# Side-chain swaps in a minibinder against a VapC family toxin

The binding site on this type II toxin-antitoxin VapC family toxin, from a Marinimicrobia bacterium, mixes aromatic and aliphatic side chains with charged residues and exposed loop backbone. A binder must cover the nonpolar patches without stranding the polar groups between them. All structures and effects described here come from computer prediction, not measurement.

Target sequence: MTPLFLDTSYLIDYLKGKTLSNKDEIVSAVRQKIVYYNGIVLTELLSGVQTQKRQKQIMKMLSGLTYLPIKYEDYKQAGLFRNSLFKKGFSMSTPDALIAAHVKHFPLKLITRDKFFIKAGDLLGIEVEIPVE

Starting minibinder, 63 residues: NKEKEEKKEYLRRLLKVRKSSLRRFKKAIESESDEDLKKRLELTYNRMRGEIAAVEEEYAALQ

Predicted starting complex, target first:
């Protein structure tokens, strides 16, 4: 089984109770402890909720996953990714570039609902899955 | 038959990709200084090795 990175867009839909096409894959990967996230995802999830109850729900969900700290080399790689895509006519946000840096580095398979990563993944050589409802 | 040969080629390509990913993952672990994180990454690494071994066994059975 390929180790996974779950981004904010995927985890939001999971928290909303959506049934997505890759549910069995994700459940299996979580049981095997091969699912990762980073500080960008943590920040974005917490910024999107208004109650302590929902904050606790997020932290409980993330406790089953493995946190990857962003390091100096990841910031450097993210900057280079933004530069490379800009030269090709694509604008990549710094949050997305930091996610891409982690996914590329190890490597991991990116699980996202954001179709931007179809093009960005191809250009950066990142394995991307976009599950459907 | 054609289906058997197509499966052998698919498994061959899969092994090449997964072995490359395994080498990169090991290098990522070696650059990590947090010992608790390294232990978790090593679990993932061992899972990746096991998956490659299973695919190698399947490939060998088709010969």
């Amino acid at each position: 089984m390929t180790p996974l990175f779950l981004d904010t867009s995927y985890l939001i839909d999971y928290l909303k109770g959506k049934t997505l096409s890759n549910k069995d894959e994700i459940v299996s990967a979580v049981r095997q402890k091969i699912v990762y996230y980073n500080g960008i995802v943590l920040t974005e999830l917490l910024s999107g909720v208004q109650t302590q109850k929902r904050q606790k729900q997020i932290m409980k969900m993330l406790s089953g996953l493995t946190y990857l700290p962003i390091k100096y080399e990841d910031y450097k790689q993210a900057g280079l990714f933004r530069n490379s895509l800009f030269k090709k006519g694509f604008s990549m946000s710094t949050p997305d570039a930091l996610i891409a840096a982690h996914v590329k580095h190890f490597p991991l398979k990116l699980i996202t609902r954001d179709k931007f990563f179809i093009k960005a993944g191809d250009l950066l050589g990142i394995e991307v899955e976009i599950p459907v409802e | 038959n054609k289906e058997k040969e197509e499966k052998k080629e698919y498994l061959r390509r899969l092994l090449k990709v997964r072995k490359s990913s395994l080498r990169r993952f090991k290098k990522a672990i070696e650059s990590e200084s947090d010992e608790d994180l390294k232990k978790r990454l090593e679990l993932t690494y061992n899972r990746m090795r096991g998956e490659i071994a299973a695919v190698e066994e399947e490939y060998a059975a088709l010969q």

The binder's first helix lies along the target's Lys104 to Pro107, while its second crosses the target's N-terminus, Ile34, Tyr36 and the loop around Leu68. Each design is compared with the parent, meaning the best binder up to that point.

## 1. Binder positions 28 and 47

This design puts glutamine in place of both Ala28, which rests on the target's His105 and Phe106, and Arg47, which lies against the target's Gln32 and Ile34. It is predicted to perform about like the parent, which is retained. Gln28 keeps both contacts and Gln47 keeps only Ile34, suggesting that the charge at 47 is dispensable.

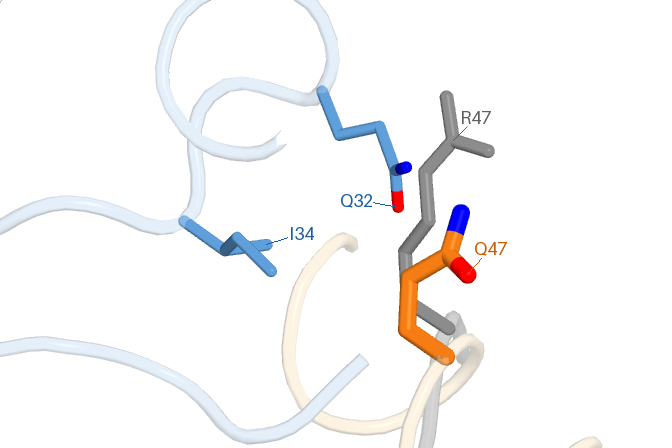
Glutamine in place of Arg47 near the target's Gln32 and Ile34, with the old side chain gray, the new one orange and target residues blue. Throughout, dashed lines are the polar contacts of just the one model drawn; some don't hold up in repeat predictions, and the text doesn't count them.

## 2. Binder positions 32 and 41

Aspartate in place of Glu32 shortens a side chain that forms a salt bridge with the target's Lys71. Tyrosine in place of Leu41 changes a contact with the target's Tyr36 and Phe106. The modeled complex suggests much looser binding. No reliable pose emerges, so a shortened reach and a crowded aromatic patch are only possible explanations.

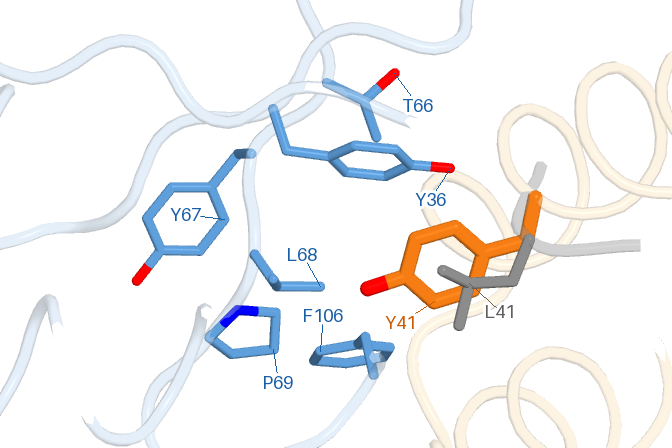
Tyrosine in place of Leu41, with the target's Tyr36, Thr66 to Pro69 and Phe106.

## 3. Binder positions 32 and 40

The swaps are tryptophan in place of Glu32, partner of the target's Lys71, and asparagine in place of Arg40, which rests on the target's Thr66. The predicted hold is far looser, and the binder's placement is uncertain. Tryptophan cannot form the salt bridge, although either swap could be responsible.

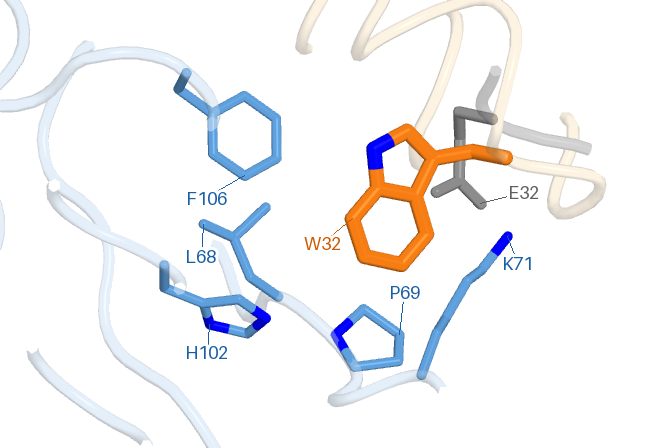
Tryptophan in place of Glu32, with the target's Leu68, Pro69, Lys71, His102 and Phe106.

## 4. Binder positions 41 and 44

Isoleucine goes in place of both Leu41 and Thr44. The leucine meets the target's Tyr36 and Phe106, while the threonine sits against the target's Pro3, Ile34 and Tyr36 and hydrogen-bonds to that tyrosine. This form is predicted to grip far less tightly. Its contacts cannot be trusted, but isoleucine has no hydroxyl to offer from position 44.

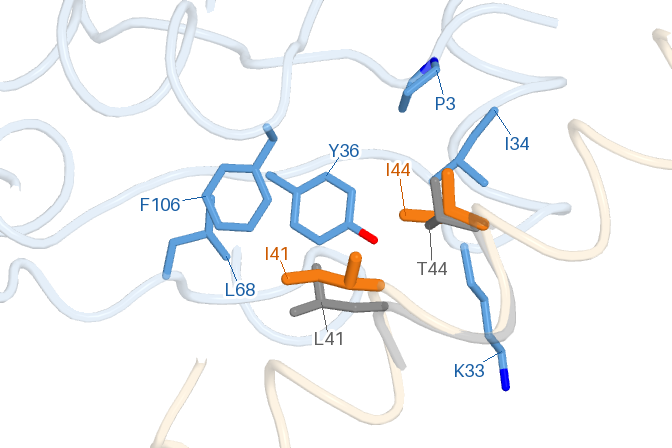
Isoleucine in place of Leu41 and Thr44, overlaid on the parent's pose near the target's Pro3, Ile34, Tyr36 and Phe106.

## 5. Binder positions 24 and 47

Arg24 hydrogen-bonds to the backbone of the target's Lys104, close to that residue's positive charge, and touches Pro107. Arg47 meets the target's Gln32 and Ile34. With tryptophan in place of Arg24 and leucine in place of Arg47, predicted binding weakens. The pose is unresolved, though a rigid indole may struggle to reproduce the backbone hydrogen bond.

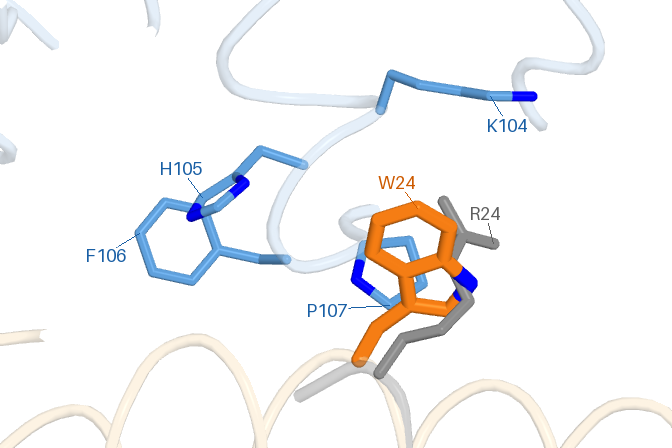
Tryptophan in place of Arg24, overlaid on the parent's pose beside the target's Lys104 to Pro107.

## 6. Binder positions 24 and 41

Here phenylalanine stands in place of Arg24, a donor to the target's Lys104 backbone, and isoleucine in place of Leu41, neighbor of the target's Tyr36 and Phe106. The prediction reads as a large loss for binding, without a dependable pose. Phenylalanine cannot donate the bond, and isoleucine's branching near the backbone may alter the packing.

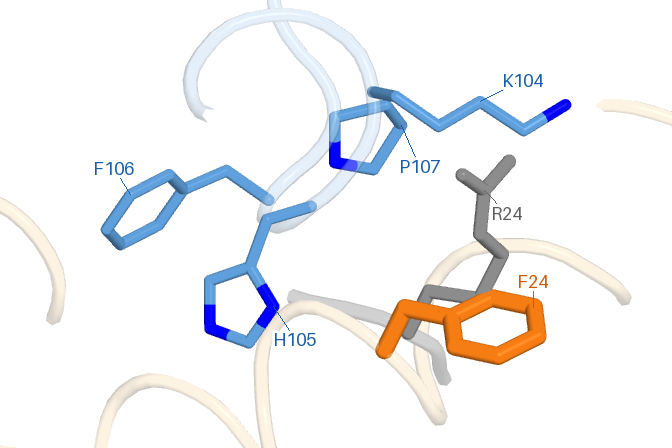
Phenylalanine in place of Arg24, overlaid on the parent's pose beside the target's Lys104 to Pro107.

## 7. Binder positions 18 and 41

Arg18 hydrogen-bonds to the target's Thr2 and pairs with its Glu127, while Leu41 covers the target's Tyr36 and Phe106. Assessed with tyrosine in place of Arg18 and methionine in place of Leu41, the binder is predicted to underperform the parent. No clear arrangement emerges. Losing the ion pair may matter, as may methionine's greater flexibility.

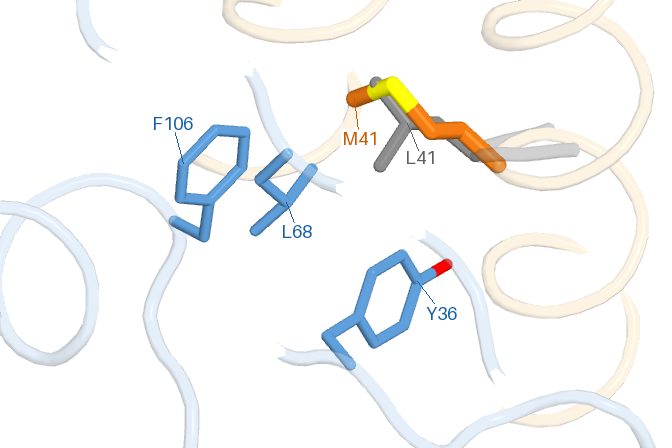
Methionine in place of Leu41, with the target's Tyr36, Leu68 and Phe106.

## 8. Binder positions 32 and 41

Asparagine in place of Glu32 neutralizes the partner of the target's Lys71, and isoleucine in place of Leu41 reshapes the contact with the target's Tyr36 and Phe106. The model suggests looser binding and gives no firm pose. All three Ile41 designs fall behind, which implicates leucine's shape, although each carries another swap.

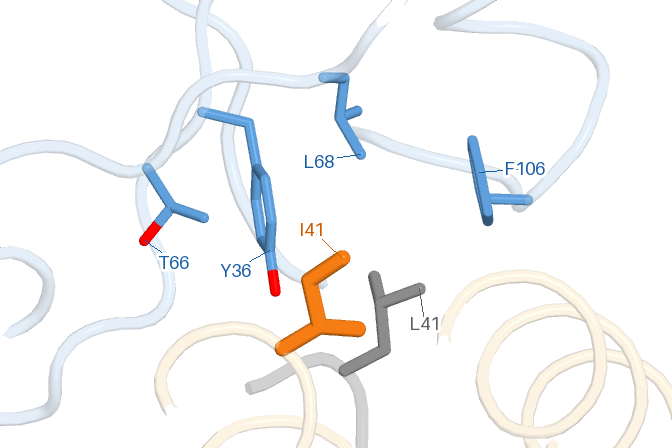
Isoleucine in place of Leu41, with the target's Tyr36, Thr66, Leu68 and Phe106.

## 9. Binder positions 18 and 44

The changes are tyrosine in place of Arg18, which engages the target's Thr2 and Glu127, and leucine in place of Thr44, which hydrogen-bonds to the target's Tyr36. The computed hold is much looser, with the binding mode undetermined. As in design 4, a larger nonpolar residue at 44 may fit poorly, and here the Glu127 pairing is also removed.

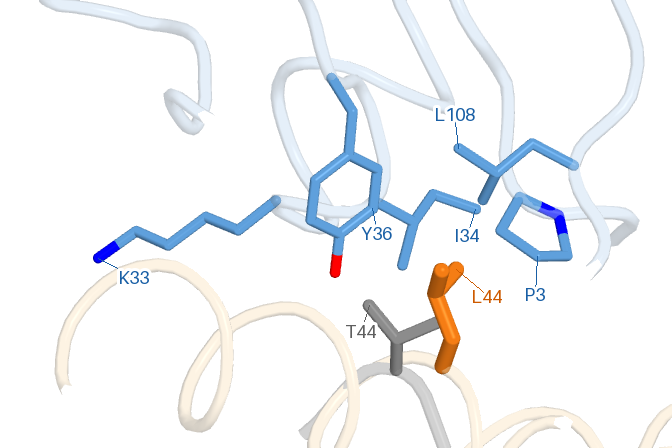
Leucine in place of Thr44, overlaid on the parent's pose near the target's Pro3, Ile34 and Tyr36.

## 10. Binder positions 24 and 44

This design has glutamine in place of Arg24, which bonds to the target's Lys104 backbone, and serine in place of Thr44, which bonds to the target's Tyr36. It is predicted to grip far more tightly and becomes the parent.

Gln24 hydrogen-bonds to the backbone of both Lys104 and His105 and packs against Phe106 and Pro107. Ser44 keeps all of threonine's contacts. The binder also gains a backbone hydrogen bond from Arg40 to the target's Tyr36, and its Leu43 reaches the target's Lys33. Glutamine probably relieves charge repulsion, while shedding a methyl group may let the second helix settle closer. Their contributions cannot be separated.

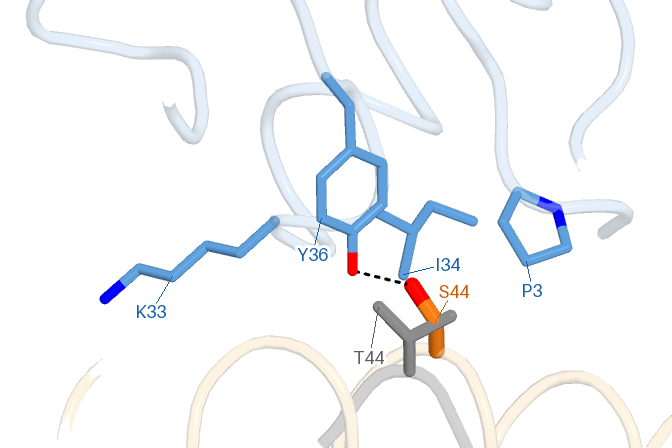
Serine in place of Thr44, with the target's Pro3, Lys33, Ile34 and Tyr36.

## 11. Binder positions 25 and 41

Phe25 touches the target's Pro3 and Phe106 and shares a backbone hydrogen bond with the latter. Leu41 meets the target's Tyr36 and Phe106. When tyrosine in place of Phe25 and valine in place of Leu41 are introduced, predicted binding is greatly weakened.

Tyr25 bonds to the target's Pro107 backbone but loses the Phe106 bond, and Val41 no longer reaches Tyr36. The binder's Gln24 also loses its Lys104 bond and its packing, suggesting that the first helix shifts.

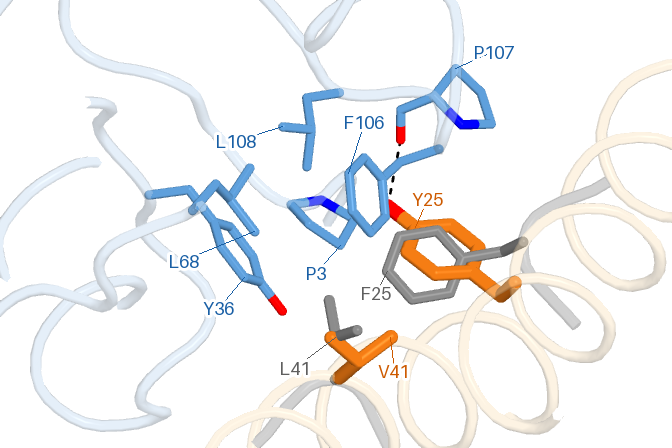
Tyrosine in place of Phe25 and valine in place of Leu41, with the target's Pro3, Tyr36, Phe106 and Pro107.

## 12. Binder positions 28 and 47

Serine goes in place of Ala28, which rests on the target's His105 and Phe106, and valine in place of Arg47, which in this parent touches the target's Ile34 and hydrogen-bonds to its Gln32. The prediction is a gain for binding, and both swaps are carried forward.

Ser28 hydrogen-bonds to the backbone of His105 and Phe106, while Val47 still packs against Gln32 and Ile34. The binder's Phe25 trades the target's Pro3 for Pro107. A small hydroxyl plausibly suits the exposed backbone, though valine may share the credit.

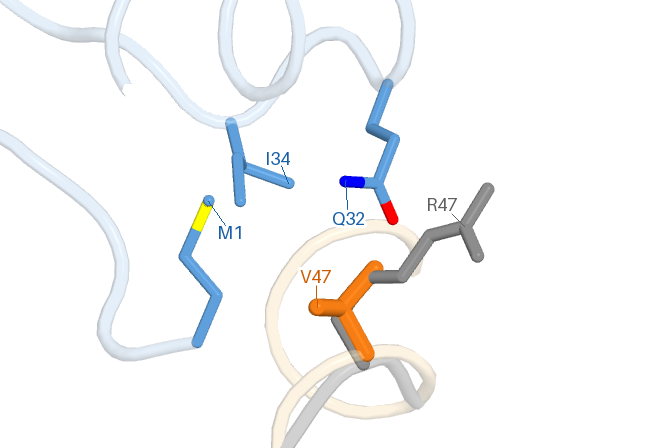
Valine in place of Arg47, with the target's Met1, Gln32 and Ile34.

## 13. Binder positions 21 and 47

Ser21 lies against the target's Pro107, and Val47 against the target's Gln32 and Ile34. With asparagine in place of Ser21 and alanine in place of Val47, the binder is predicted to outperform the parent and takes over that role.

Asn21 simply keeps the Pro107 contact. Ala47 retains Ile34 and forms a backbone-to-backbone hydrogen bond with the target's Met1, while the binder's Glu51 moves its hydrogen bond from Met1 to Thr2. The smaller side chain may make room for the target's N-terminus, although neither swap is tested alone.

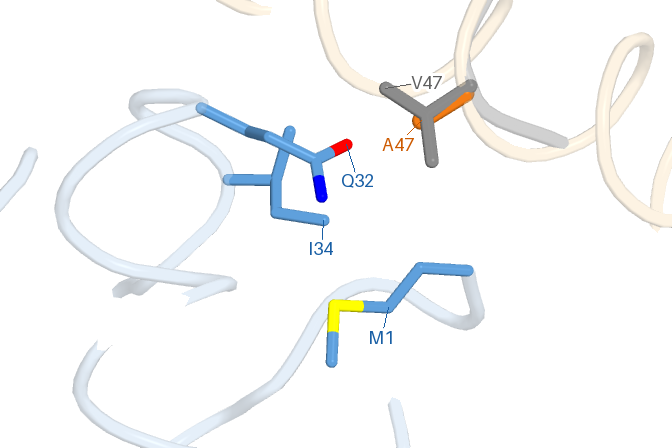
Alanine in place of Val47, with the target's Met1, Gln32 and Ile34.

## 14. Binder positions 17 and 25

Leucine in place of Val17 alters a residue with no consistent target contact. Tryptophan in place of Phe25 enlarges the ring lying on the target's Phe106 and Pro107. The modeled complex suggests looser binding.

Leu17 remains out of contact, while Trp25 keeps the Phe106 backbone bond and additionally reaches the target's Pro3, Tyr36 and Leu108. These contacts do not explain the loss, though the larger ring may strain the fit.

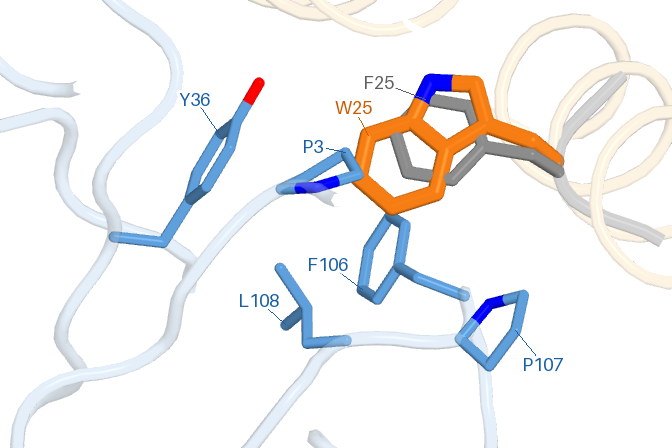
Tryptophan in place of Phe25, with the target's Pro3, Tyr36 and Phe106 to Leu108.

## 15. Binder positions 21 and 47

The swaps are tyrosine in place of Asn21, beside the target's Pro107, and methionine in place of Ala47, which touches the target's Ile34 and bonds to its Met1 backbone. The predicted hold is far looser.

Tyr21 still meets only Pro107. Met47 packs against Met1, Pro3 and Ile34 but loses the backbone bond, and the binder's Glu51 switches from Thr2 back to Met1. Methionine may occupy space that the N-terminus uses in the parent.

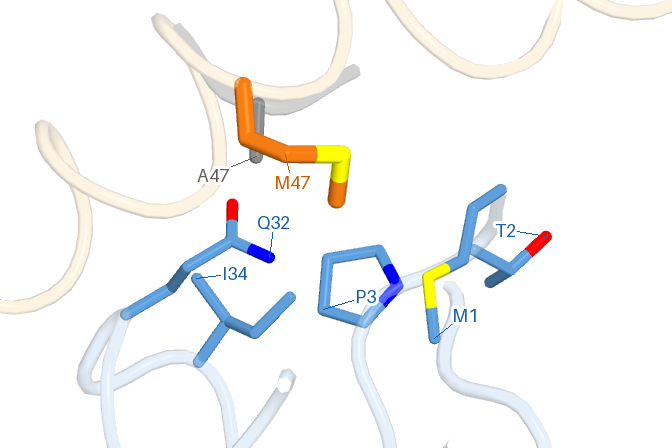
Methionine in place of Ala47, with the target's Met1 to Pro3, Gln32 and Ile34.

## 16. Binder positions 24 and 43

Phenylalanine goes in place of both Gln24, which bonds to the target's Lys104 and His105 backbone, and Leu43, which touches the target's Lys33. This form is predicted to grip less tightly. Phe43 keeps its contact, but Phe24 loses both hydrogen bonds and only grazes Phe106 and Pro107, making it the likelier cause.

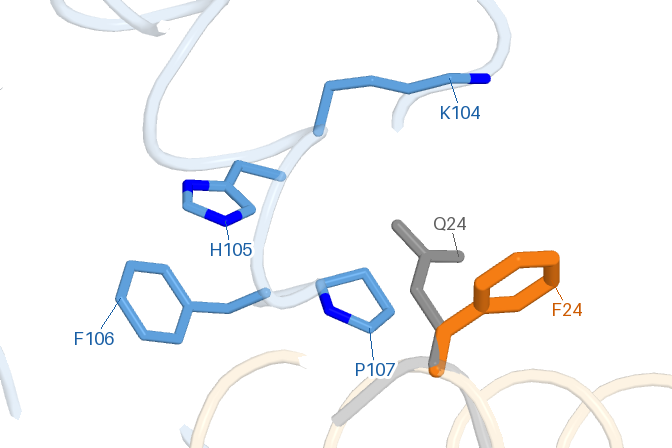
Phenylalanine in place of Gln24, with the target's Lys104 to Pro107.

## 17. Binder positions 25 and 51

Phe25 lies on the target's Phe106 and Pro107, while Glu51 touches the target's Met1 and hydrogen-bonds to its Thr2. With tryptophan in place of Phe25 and asparagine in place of Glu51, predicted binding weakens sharply.

Trp25 makes the same contacts as in design 14. The shorter Asn51 scarcely reaches Met1 and loses Thr2, and the binder's Ala47 loses its backbone bond. The steeper drop suggests that holding the target's N-terminus matters.

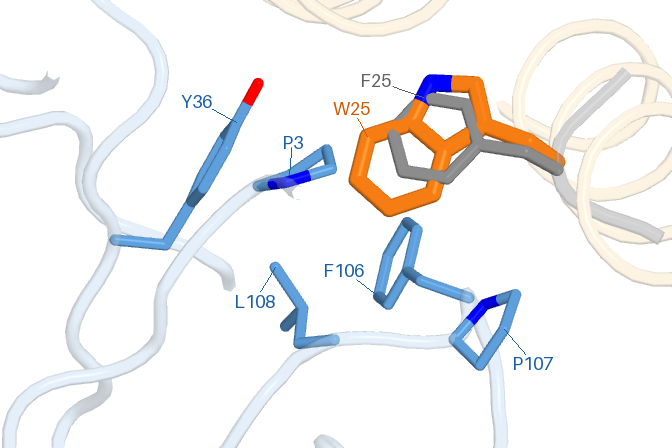
Tryptophan in place of Phe25, with the target's Pro3, Tyr36 and Phe106 to Leu108.

## 18. Binder positions 32 and 47

Lysine in place of Glu32 reverses the charge facing the target's Lys71, and methionine in place of Ala47 adds bulk beside the target's Met1 and Ile34. The prediction amounts to a large loss for binding.

Lys32 gives up the salt bridge for a hydrogen bond to the target's His105 and contact with Phe106. Met47 again lacks the Met1 backbone bond. The binder's Arg18, Leu37 and Glu51 also lose the target's Glu127, Leu68 and Thr2 respectively, suggesting a disturbance across the interface.

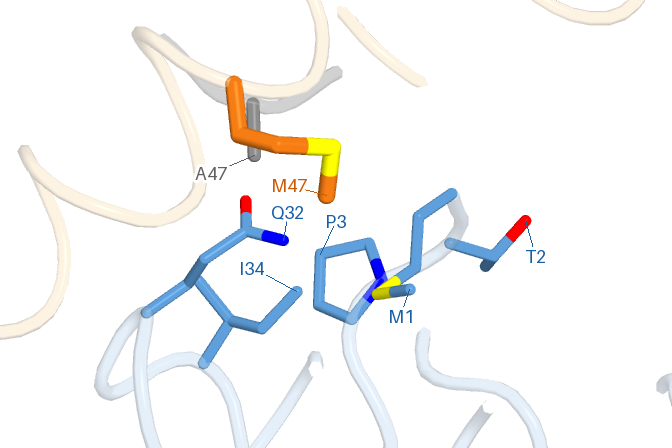
Methionine in place of Ala47, with the target's Met1 to Pro3, Gln32 and Ile34.

## 19. Binder positions 25 and 32

This design has isoleucine in place of Phe25, which engages the target's Phe106 and Pro107, and alanine in place of Glu32, partner of the target's Lys71. It is predicted to underperform the parent.

Ile25 touches only Pro107, Ala32 makes no lasting contact, and the binder's Ser28 loses both hydrogen bonds to the target's backbone. The phenyl ring may help position the first helix, though the missing salt bridge could also contribute.

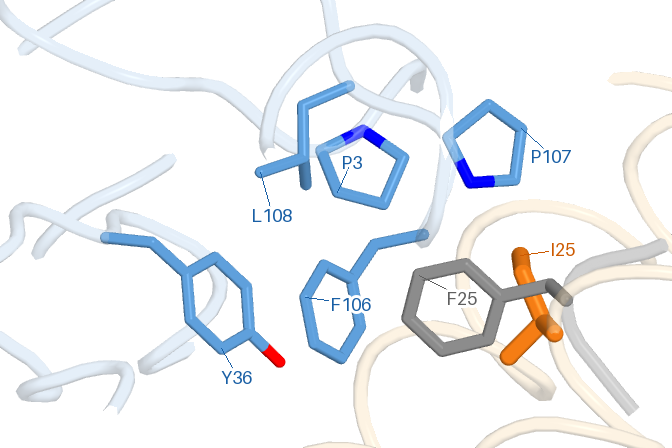
Isoleucine in place of Phe25, with the target's Pro3, Tyr36 and Phe106 to Leu108.

## The resulting binder

Design 13 is the best overall, with a confidently modeled interface and far better predicted binding than the start. It carries Asn21, Gln24, Ser28, Ser44 and Ala47.

Final sequence: NKEKEEKKEYLRRLLKVRKSNLRQFKKSIESESDEDLKKRLELSYNAMRGEIAAVEEEYAALQ

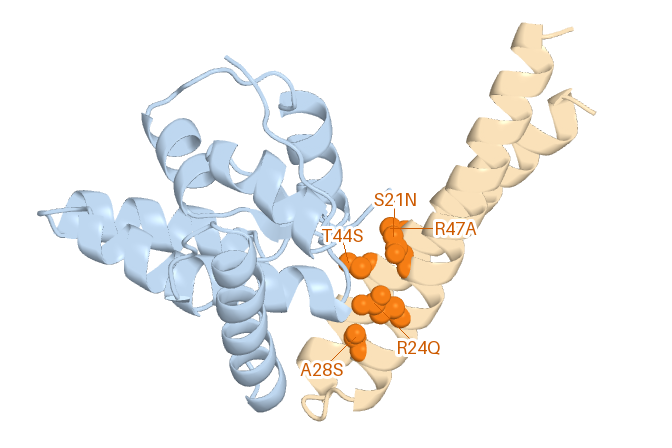
The whole final complex, with the target pale blue, the binder pale orange and side chains that differ from the start as orange spheres.

## What the target favors

On the binder's first helix, the predictions favor neutral hydrogen-bonding side chains, Gln24 and Ser28, facing the target's backbone from Lys104 to Phe106. Between them, phenylalanine at 25 is preferred to tyrosine, tryptophan or isoleucine.

On the second helix, they favor leucine at 41 against the target's Tyr36 and Phe106, a small hydroxyl at 44 for Tyr36, and alanine at 47 beside the target's N-terminus. The binder's Arg18, Glu32 and Glu51 appear worth keeping as partners for the target's Glu127, Lys71 and Thr2.

The predictions disfavor aromatic rings at 24, larger nonpolar residues at 44, methionine at 47 and any tested replacement of Leu41 or Glu32. Because every swap is made in a pair, these preferences are inferences. Together they point to compact side chains that preserve hydrogen bonds to the target's backbone, rather than bulk that merely touches more of its surface.